# Substitutions in a minibinder against a Rothia AraC effector-binding domain protein

The starting design was a 69-residue minibinder with this sequence: NKPPLGPAYLNLMMELEAKKSGRSVFAFAVIDIDTGDLVKAYVVTDDPEDAKEILEEVERIVAAMKAAR

Its target was an AraC effector-binding domain-containing protein from Rothia, possibly just one domain of it: MIGARVEHKDEFFIAGFRETVKQGAGIGELWKKLTAHAEARGVTMPEVHSMGVIVGMNAAGEFDYMAGILVENLETAQALGLNALKVDGGEFAVTTVEGPVPMSTMAGVDHLMGTFLPASGFKPNGPVFEAYGPGDPSADDFQMQVWVPVKAA

Computed backbone of the complex, before any changes:
Amino acid sequence: MIGARVEHKDEFFIAGFRETVKQGAGIGELWKKLTAHAEARGVTMPEVHSMGVIVGMNAAGEFDYMAGILVENLETAQALGLNALKVDGGEFAVTTVEGPVPMSTMAGVDHLMGTFLPASGFKPNGPVFEAYGPGDPSADDFQMQVWVPVKAA
Amino acid sequence: NKPPLGPAYLNLMMELEAKKSGRSVFAFAVIDIDTGDLVKAYVVTDDPEDAKEILEEVERIVAAMKAAR
Repeated sequence: MIGARVEHKDEFFIAGFRETVKQGAGIGELWKKLTAHAEARGVTMPEVHSMGVIVGMNAAGEFDYMAGILVENLETAQALGLNALKVDGGEFAVTTVEGPVPMSTMAGVDHLMGTFLPASGFKPNGPVFEAYGPGDPSADDFQMQVWVPVKAA
Repeated sequence: NKPPLGPAYLNLMMELEAKKSGRSVFAFAVIDIDTGDLVKAYVVTDDPEDAKEILEEVERIVAAMKAAR
């Protein structure tokens, strides 16, 4: 089931690895690196909320991509030996989707970008975040969200 | 127990200028992480000429990025 809304989010923190990539080459390896690193330090990856985001793009068209987990503060990221990203609070368009990745991710992006935002009275104000819930991403009942910062159009 | 998470797609947000109108237009590209192919693009505009121009530009940008991989 797909639901979309605009909601306020307080600032949040992502702990993970940021790397410059050429259009996604090596992103799968980055997630494997993150998983191994975090599990070696006591994180049970299936029990946490994970985040993927393109933080920026340089003049050569290379992506500054982050794969990470939601943490309570910058101190937790530091204790885990991970890069930290603070995301300012504000208004976010959010869609919740159910189903196996990648079909659920695609459905969420398609709904948010193709249907919700054009009719919402809001426009994008930042990057797209892929917010994976806990559990098995191949499961029919797996839940995730797509988030995008917005402001009034 | 399942394998580690990894996205199958990149969701790239861009702000591009429609040259005929001079307007800024937001566009989103969904890119296959394995191939670098553009899977889908969305353009946030109600002007069909801006939309056509921006979609063509997104296609060129993604193709150039793929060629540079």

The binder met the target with three strands, a helix and several loops. On its first strand, L10 and L12 lay against target I54 and F63, while N11 hydrogen-bonded to target E130. On the second, F26 rested on target K123 and P124, and F28 on target M113 and V128. The third presented K40 and Y42 to target D110. M65 in the binder's helix sat beside target M57 and F63, and L5 in its N-terminal loop reached target W31, Y132 and P137.

All structures were modelled, and each change's effect on binding was computed rather than measured. Every step made one substitution in the parent, meaning the best design so far.

1. R69Q left predicted affinity about unchanged. At the binder's C-terminus, arginine had leaned on target Q23. Glutamine kept that contact, added a hydrogen bond to the same residue's backbone and reached target K22, while binder P4 met target K32. The added contacts brought no evident advantage, and the parent kept R69.

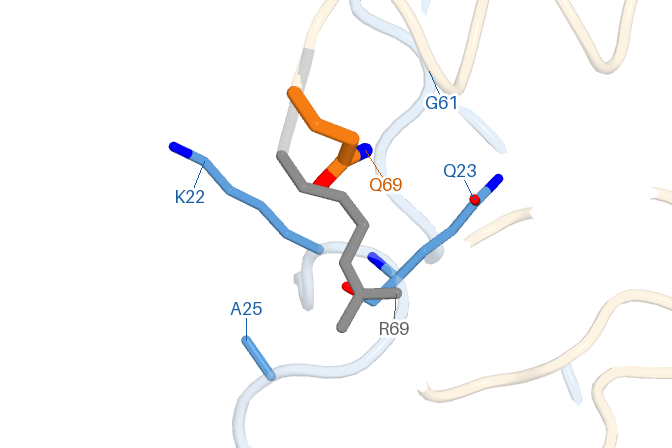
R69Q, with the old side chain in gray, the new one in orange, and target K22, Q23, A25 and G61 in blue. Each close-up shows one of several predicted models, with close polar atoms joined by dashes; the text counts only contacts that most of the models share.

2. I33Q was a predicted loss for binding. This loop isoleucine had only grazed target G24, yet with glutamine the binder could not be placed reliably on the target. So faint a contact hardly explains the loss, though the nonpolar side chain may have supported the binder's own structure. I33 stayed.

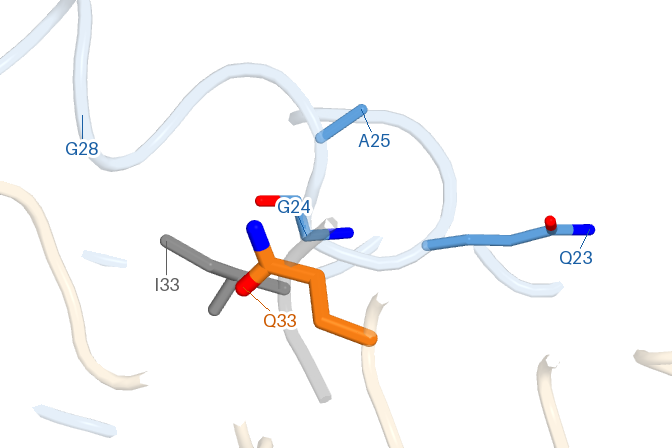
I33Q near target Q23, G24, A25 and G28.

3. Next to the parent, the K2P variant was predicted to bind better. Lysine, in the N-terminal loop, had made no lasting contact, and proline merely brushed target P46. Proline restricts backbone motion, so a stiffer loop is a plausible reason, as is removal of the charge. This variant became the parent.

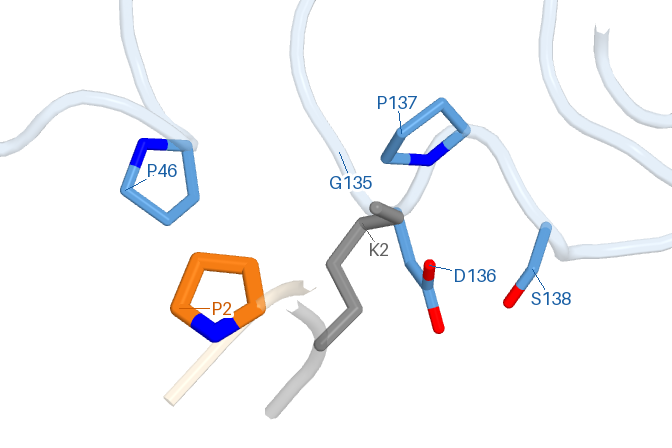
K2P near target P46, G135, D136, P137 and S138.

4. P3N sharply lowered predicted affinity. This loop proline had lightly touched target D136, P137 and S138, and the asparagine variant had no dependable binding mode. The proline may have mattered more for shaping the loop than for those contacts, a job that flexible asparagine would do poorly. P3 was retained.

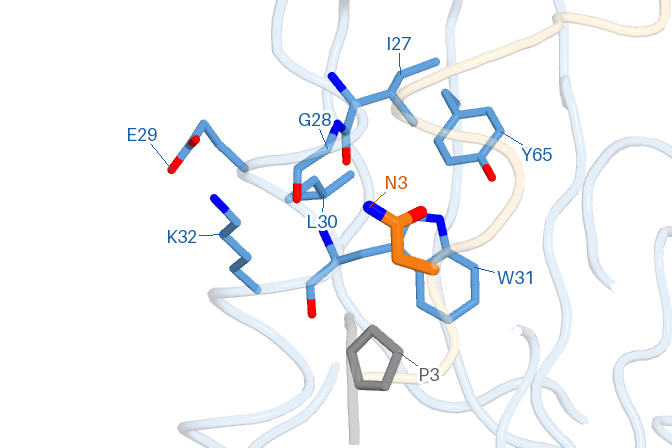
P3N, with the variant laid onto the parent's pose, near target I27, G28, W31, K32 and Y65.

5. In the calculations, L5M was a non-event for binding. Leucine in the N-terminal loop had nestled against target W31, Y132 and P137, whereas the more flexible methionine only skimmed target G28 and W31. Giving up that packing cost little, which suggests that the interface did not depend on it. The parent kept L5.

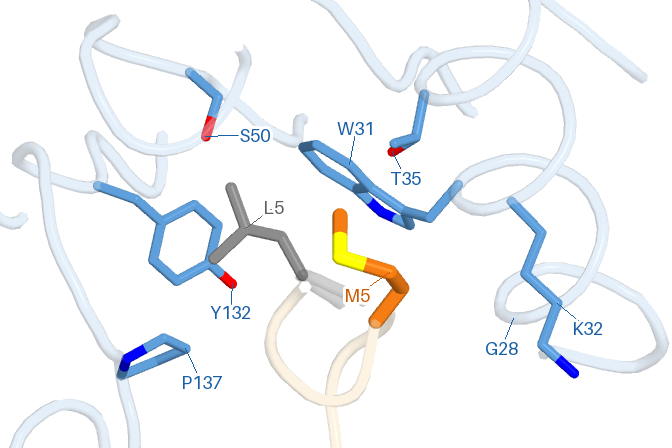
L5M among target G28, W31, Y132 and P137.

6. Compared with the parent, the L12F variant was expected to bind far worse. Leucine on the first strand had fitted against a hydrophobic patch formed by target I54, M57 and F63. With phenylalanine, the binder's placement became uncertain. Both side chains are nonpolar, so the larger, rigid ring was probably the wrong shape for the space. L12 stayed.

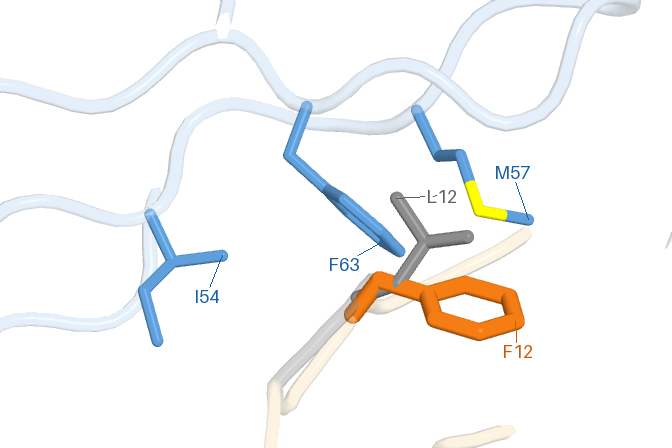
L12F beside target I54, M57 and F63.

7. M65I lowered computed affinity. From the helix, methionine had reached target Q23, M57 and F63. Isoleucine held target M57 and met G61 but lost Q23 and F63, while binder F26 picked up target K123. A shorter side chain that branches near the backbone apparently could not match methionine's reach. M65 was kept.

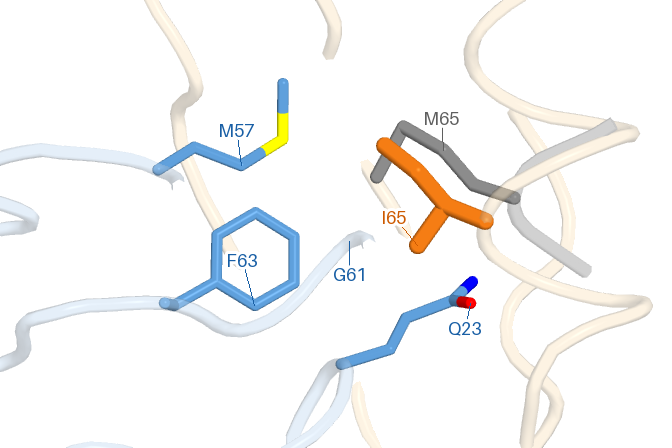
M65I beside target Q23, M57, G61 and F63.

8. As modelled, L5W made little difference to binding. Tryptophan preserved the loop leucine's contacts with target W31 and P137 and exchanged target Y132 for M45. Together with the methionine result, this suggested a position that accepts nonpolar side chains of quite different sizes. The parent again kept L5.

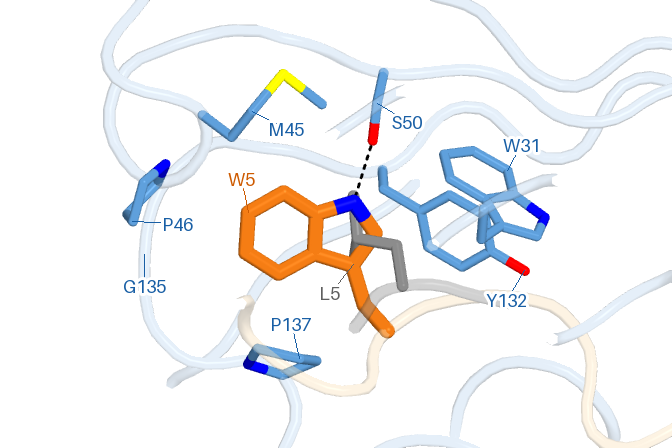
L5W among target W31, M45, Y132 and P137.

9. Set against the parent, the K66W variant was predicted to bind worse. This helix lysine had made only glancing contact with target Q23, and the variant gave no trustworthy complex. The contacts do not explain the loss, although a bulky aromatic may be ill suited to what was probably an exposed site. K66 remained.

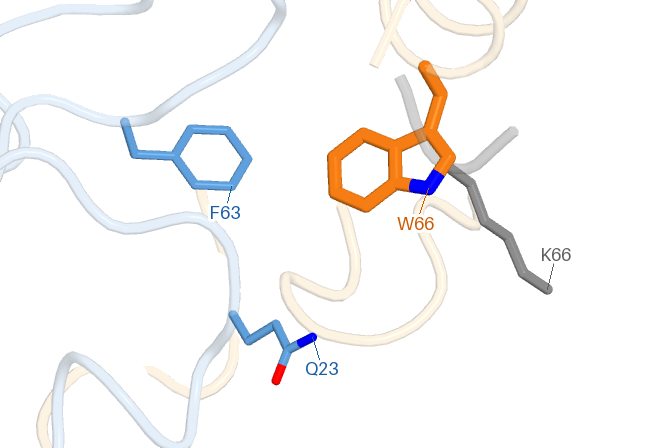
K66W near target Q23 and F63.

10. L10F reduced predicted affinity. Leucine on the first strand had been tucked among target Q23, I27, I54 and F63, and phenylalanine left the binding mode unresolved. As at binder position 12, the surface around target I54 and F63 seemed to accommodate leucine more readily than an aromatic ring. L10 was retained.

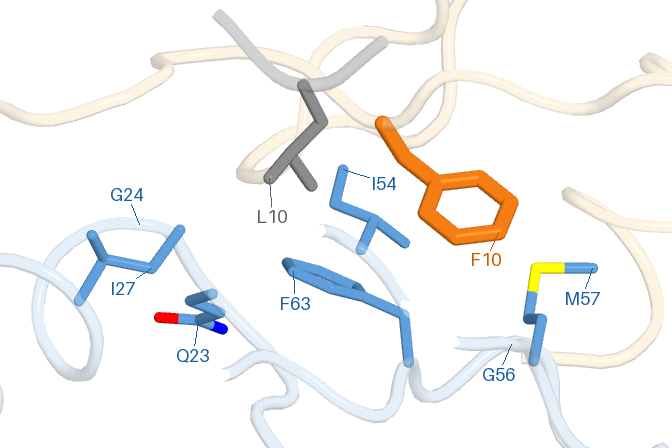
L10F among target Q23, I27, I54 and F63.

11. F26W was a large predicted gain for binding. Phenylalanine on the second strand had rested on target P124. Tryptophan kept that contact, extended to target N125 and hydrogen-bonded to the backbone of target P124. Its indole offers a broader surface and an NH donor that phenylalanine lacks, which likely suited this exposed stretch of backbone. Changes elsewhere may also have contributed: binder N1 met target P46 and formed a backbone-to-backbone hydrogen bond with target G133, and binder P2 settled against target W31. Binder Y42 lost its packing against target D110. This variant, carrying K2P and F26W, became the parent.

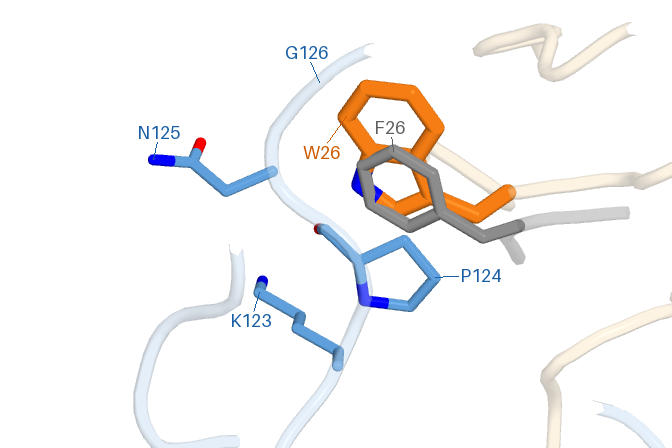
F26W beside target K123, P124, N125 and G126.

12. Next to the new parent, the Y42T variant was predicted to bind far worse. Tyrosine on the third strand had hydrogen-bonded to target D110 and covered target M113 and G114. Threonine kept only the M113 contact. It too has a hydroxyl, but was presumably too short to bring it to the carboxylate. Binder M13 gained target P127, but the binder's N-terminal residues lost contacts with target V101, Y132 and G133. Y42 stayed.

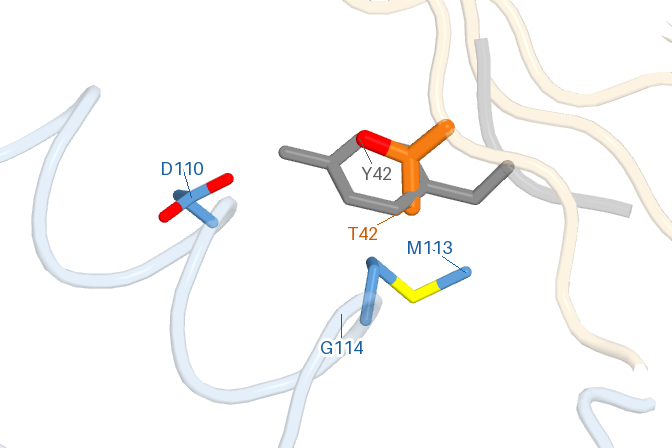
Y42T beside target D110, M113 and G114.

13. A68I weakened modelled binding. Alanine, at the end of the helix, had hydrogen-bonded through its backbone to target K22. Isoleucine lost that bond and only brushed target K22, A60 and G61, perhaps because its branched bulk shifted the helix end. Binder L5 and M65 gained contacts with target W31 and Q23, respectively, while binder N1 and P2 lost those acquired in step 11. The parent kept A68.

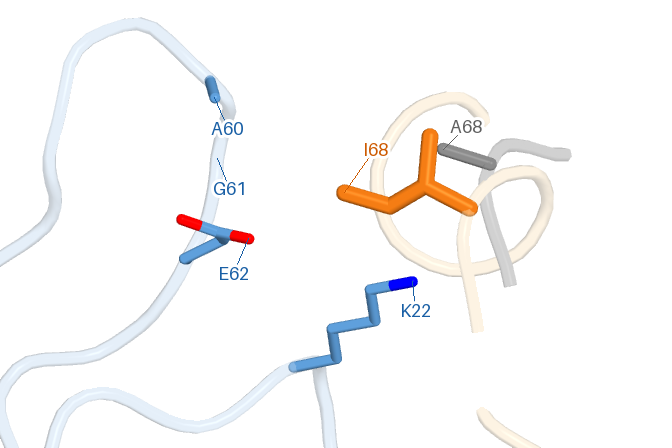
A68I near target K22, A60, G61 and E62.

14. M65L amounted to a large computed loss for binding. In this parent, the helix methionine lay against target M57, G61 and F63. Leucine kept the first two but missed F63. Binder N1 also let go of target P46 and G133, although binder Y42 regained its packing against target D110. Both branched replacements thus lost target F63, suggesting that methionine's long, unbranched chain was needed to reach it. M65 remained.

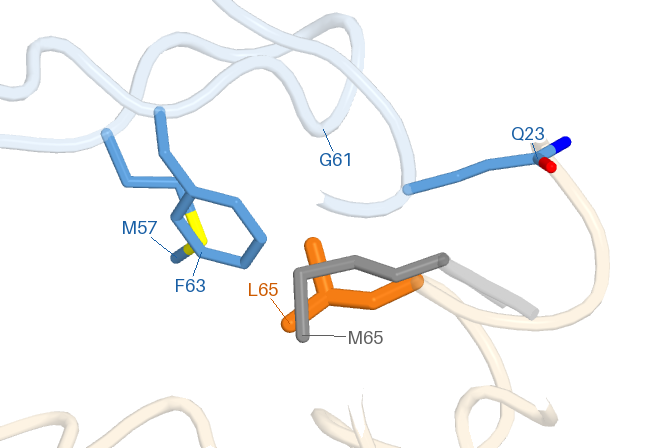
M65L beside target Q23, M57, G61 and F63.

15. Relative to the parent, the F28L variant was expected to bind better. On the second strand, leucine touched the same target residues as phenylalanine had: V109, M113 and V128. Elsewhere, binder Y42 recovered its packing against target D110, and binder V30 parted from target M106. The contacts do not settle the reason, but the smaller side chain may have let the strands seat more comfortably. F28L joined K2P and F26W in the parent.

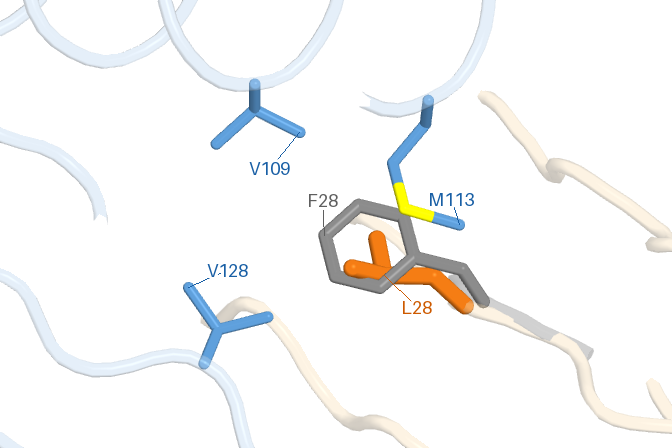
F28L beside target V109, M113 and V128.

16. W26V lowered predicted affinity. Tryptophan on the second strand had spanned target P124, N125 and G126, whereas valine touched only P124 and could not supply the hydrogen bond to its backbone. Binder N1 also lost its bond to target G133, and binder P2 left target W31 and Y132. This supported the view that the indole's size and donor were useful here, without separating the two. W26 was kept.

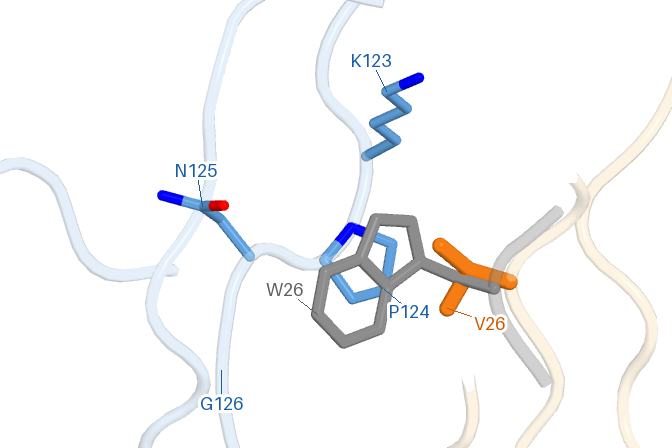
W26V beside target K123, P124, N125 and G126.

17. By prediction, I61L was about neutral for binding. This helix isoleucine had just grazed target M57, and leucine made no persistent contact. An exchange between similar nonpolar side chains at the margin of the interface probably disturbed little. The parent stayed as it was.

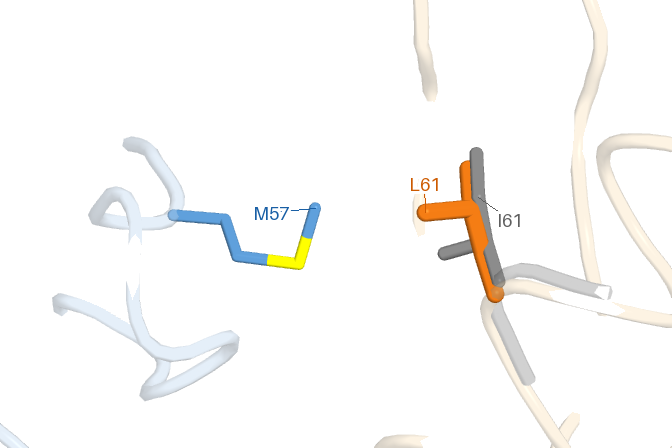
I61L near target M57.

The best design of the series carried K2P, F26W and F28L: NPPPLGPAYLNLMMELEAKKSGRSVWALAVIDIDTGDLVKAYVVTDDPEDAKEILEEVERIVAAMKAAR

It was predicted to bind far better than the starting design, and its interface was modelled with confidence.

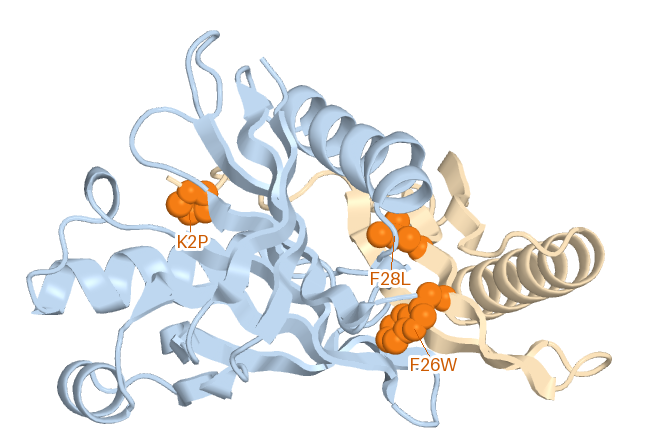
The final complex, with the target in pale blue, the binder in pale orange and the side chains changed by K2P, F26W and F28L as orange spheres.

Against this target, the predictions favor hydrophobic side chains matched to each patch. Leucine was preferred to phenylalanine at binder positions 10 and 12, facing target I54 and F63, and at position 28, facing target V109, M113 and V128. Position 65 favored methionine, which reached target F63 where isoleucine and leucine did not.

Large aromatics were favored where they also made a hydrogen bond: binder W26 with the backbone of target P124, and binder Y42 with target D110. The salt bridge from binder K40 to target D110 and the hydrogen bond from binder N11 to target E130 were present in both the starting and final designs, but neither was tested.

In the binder's N-terminal loop, the predictions favor proline at positions 2 and 3. Positions 5, 61 and 69 tolerated the substitutions tried. The calculations argue against shortening the side chains at 26 or 42, putting phenylalanine at 10, 12 or 28, branching the side chain at 65, introducing glutamine at 33, or adding hydrophobic bulk at 66 or 68.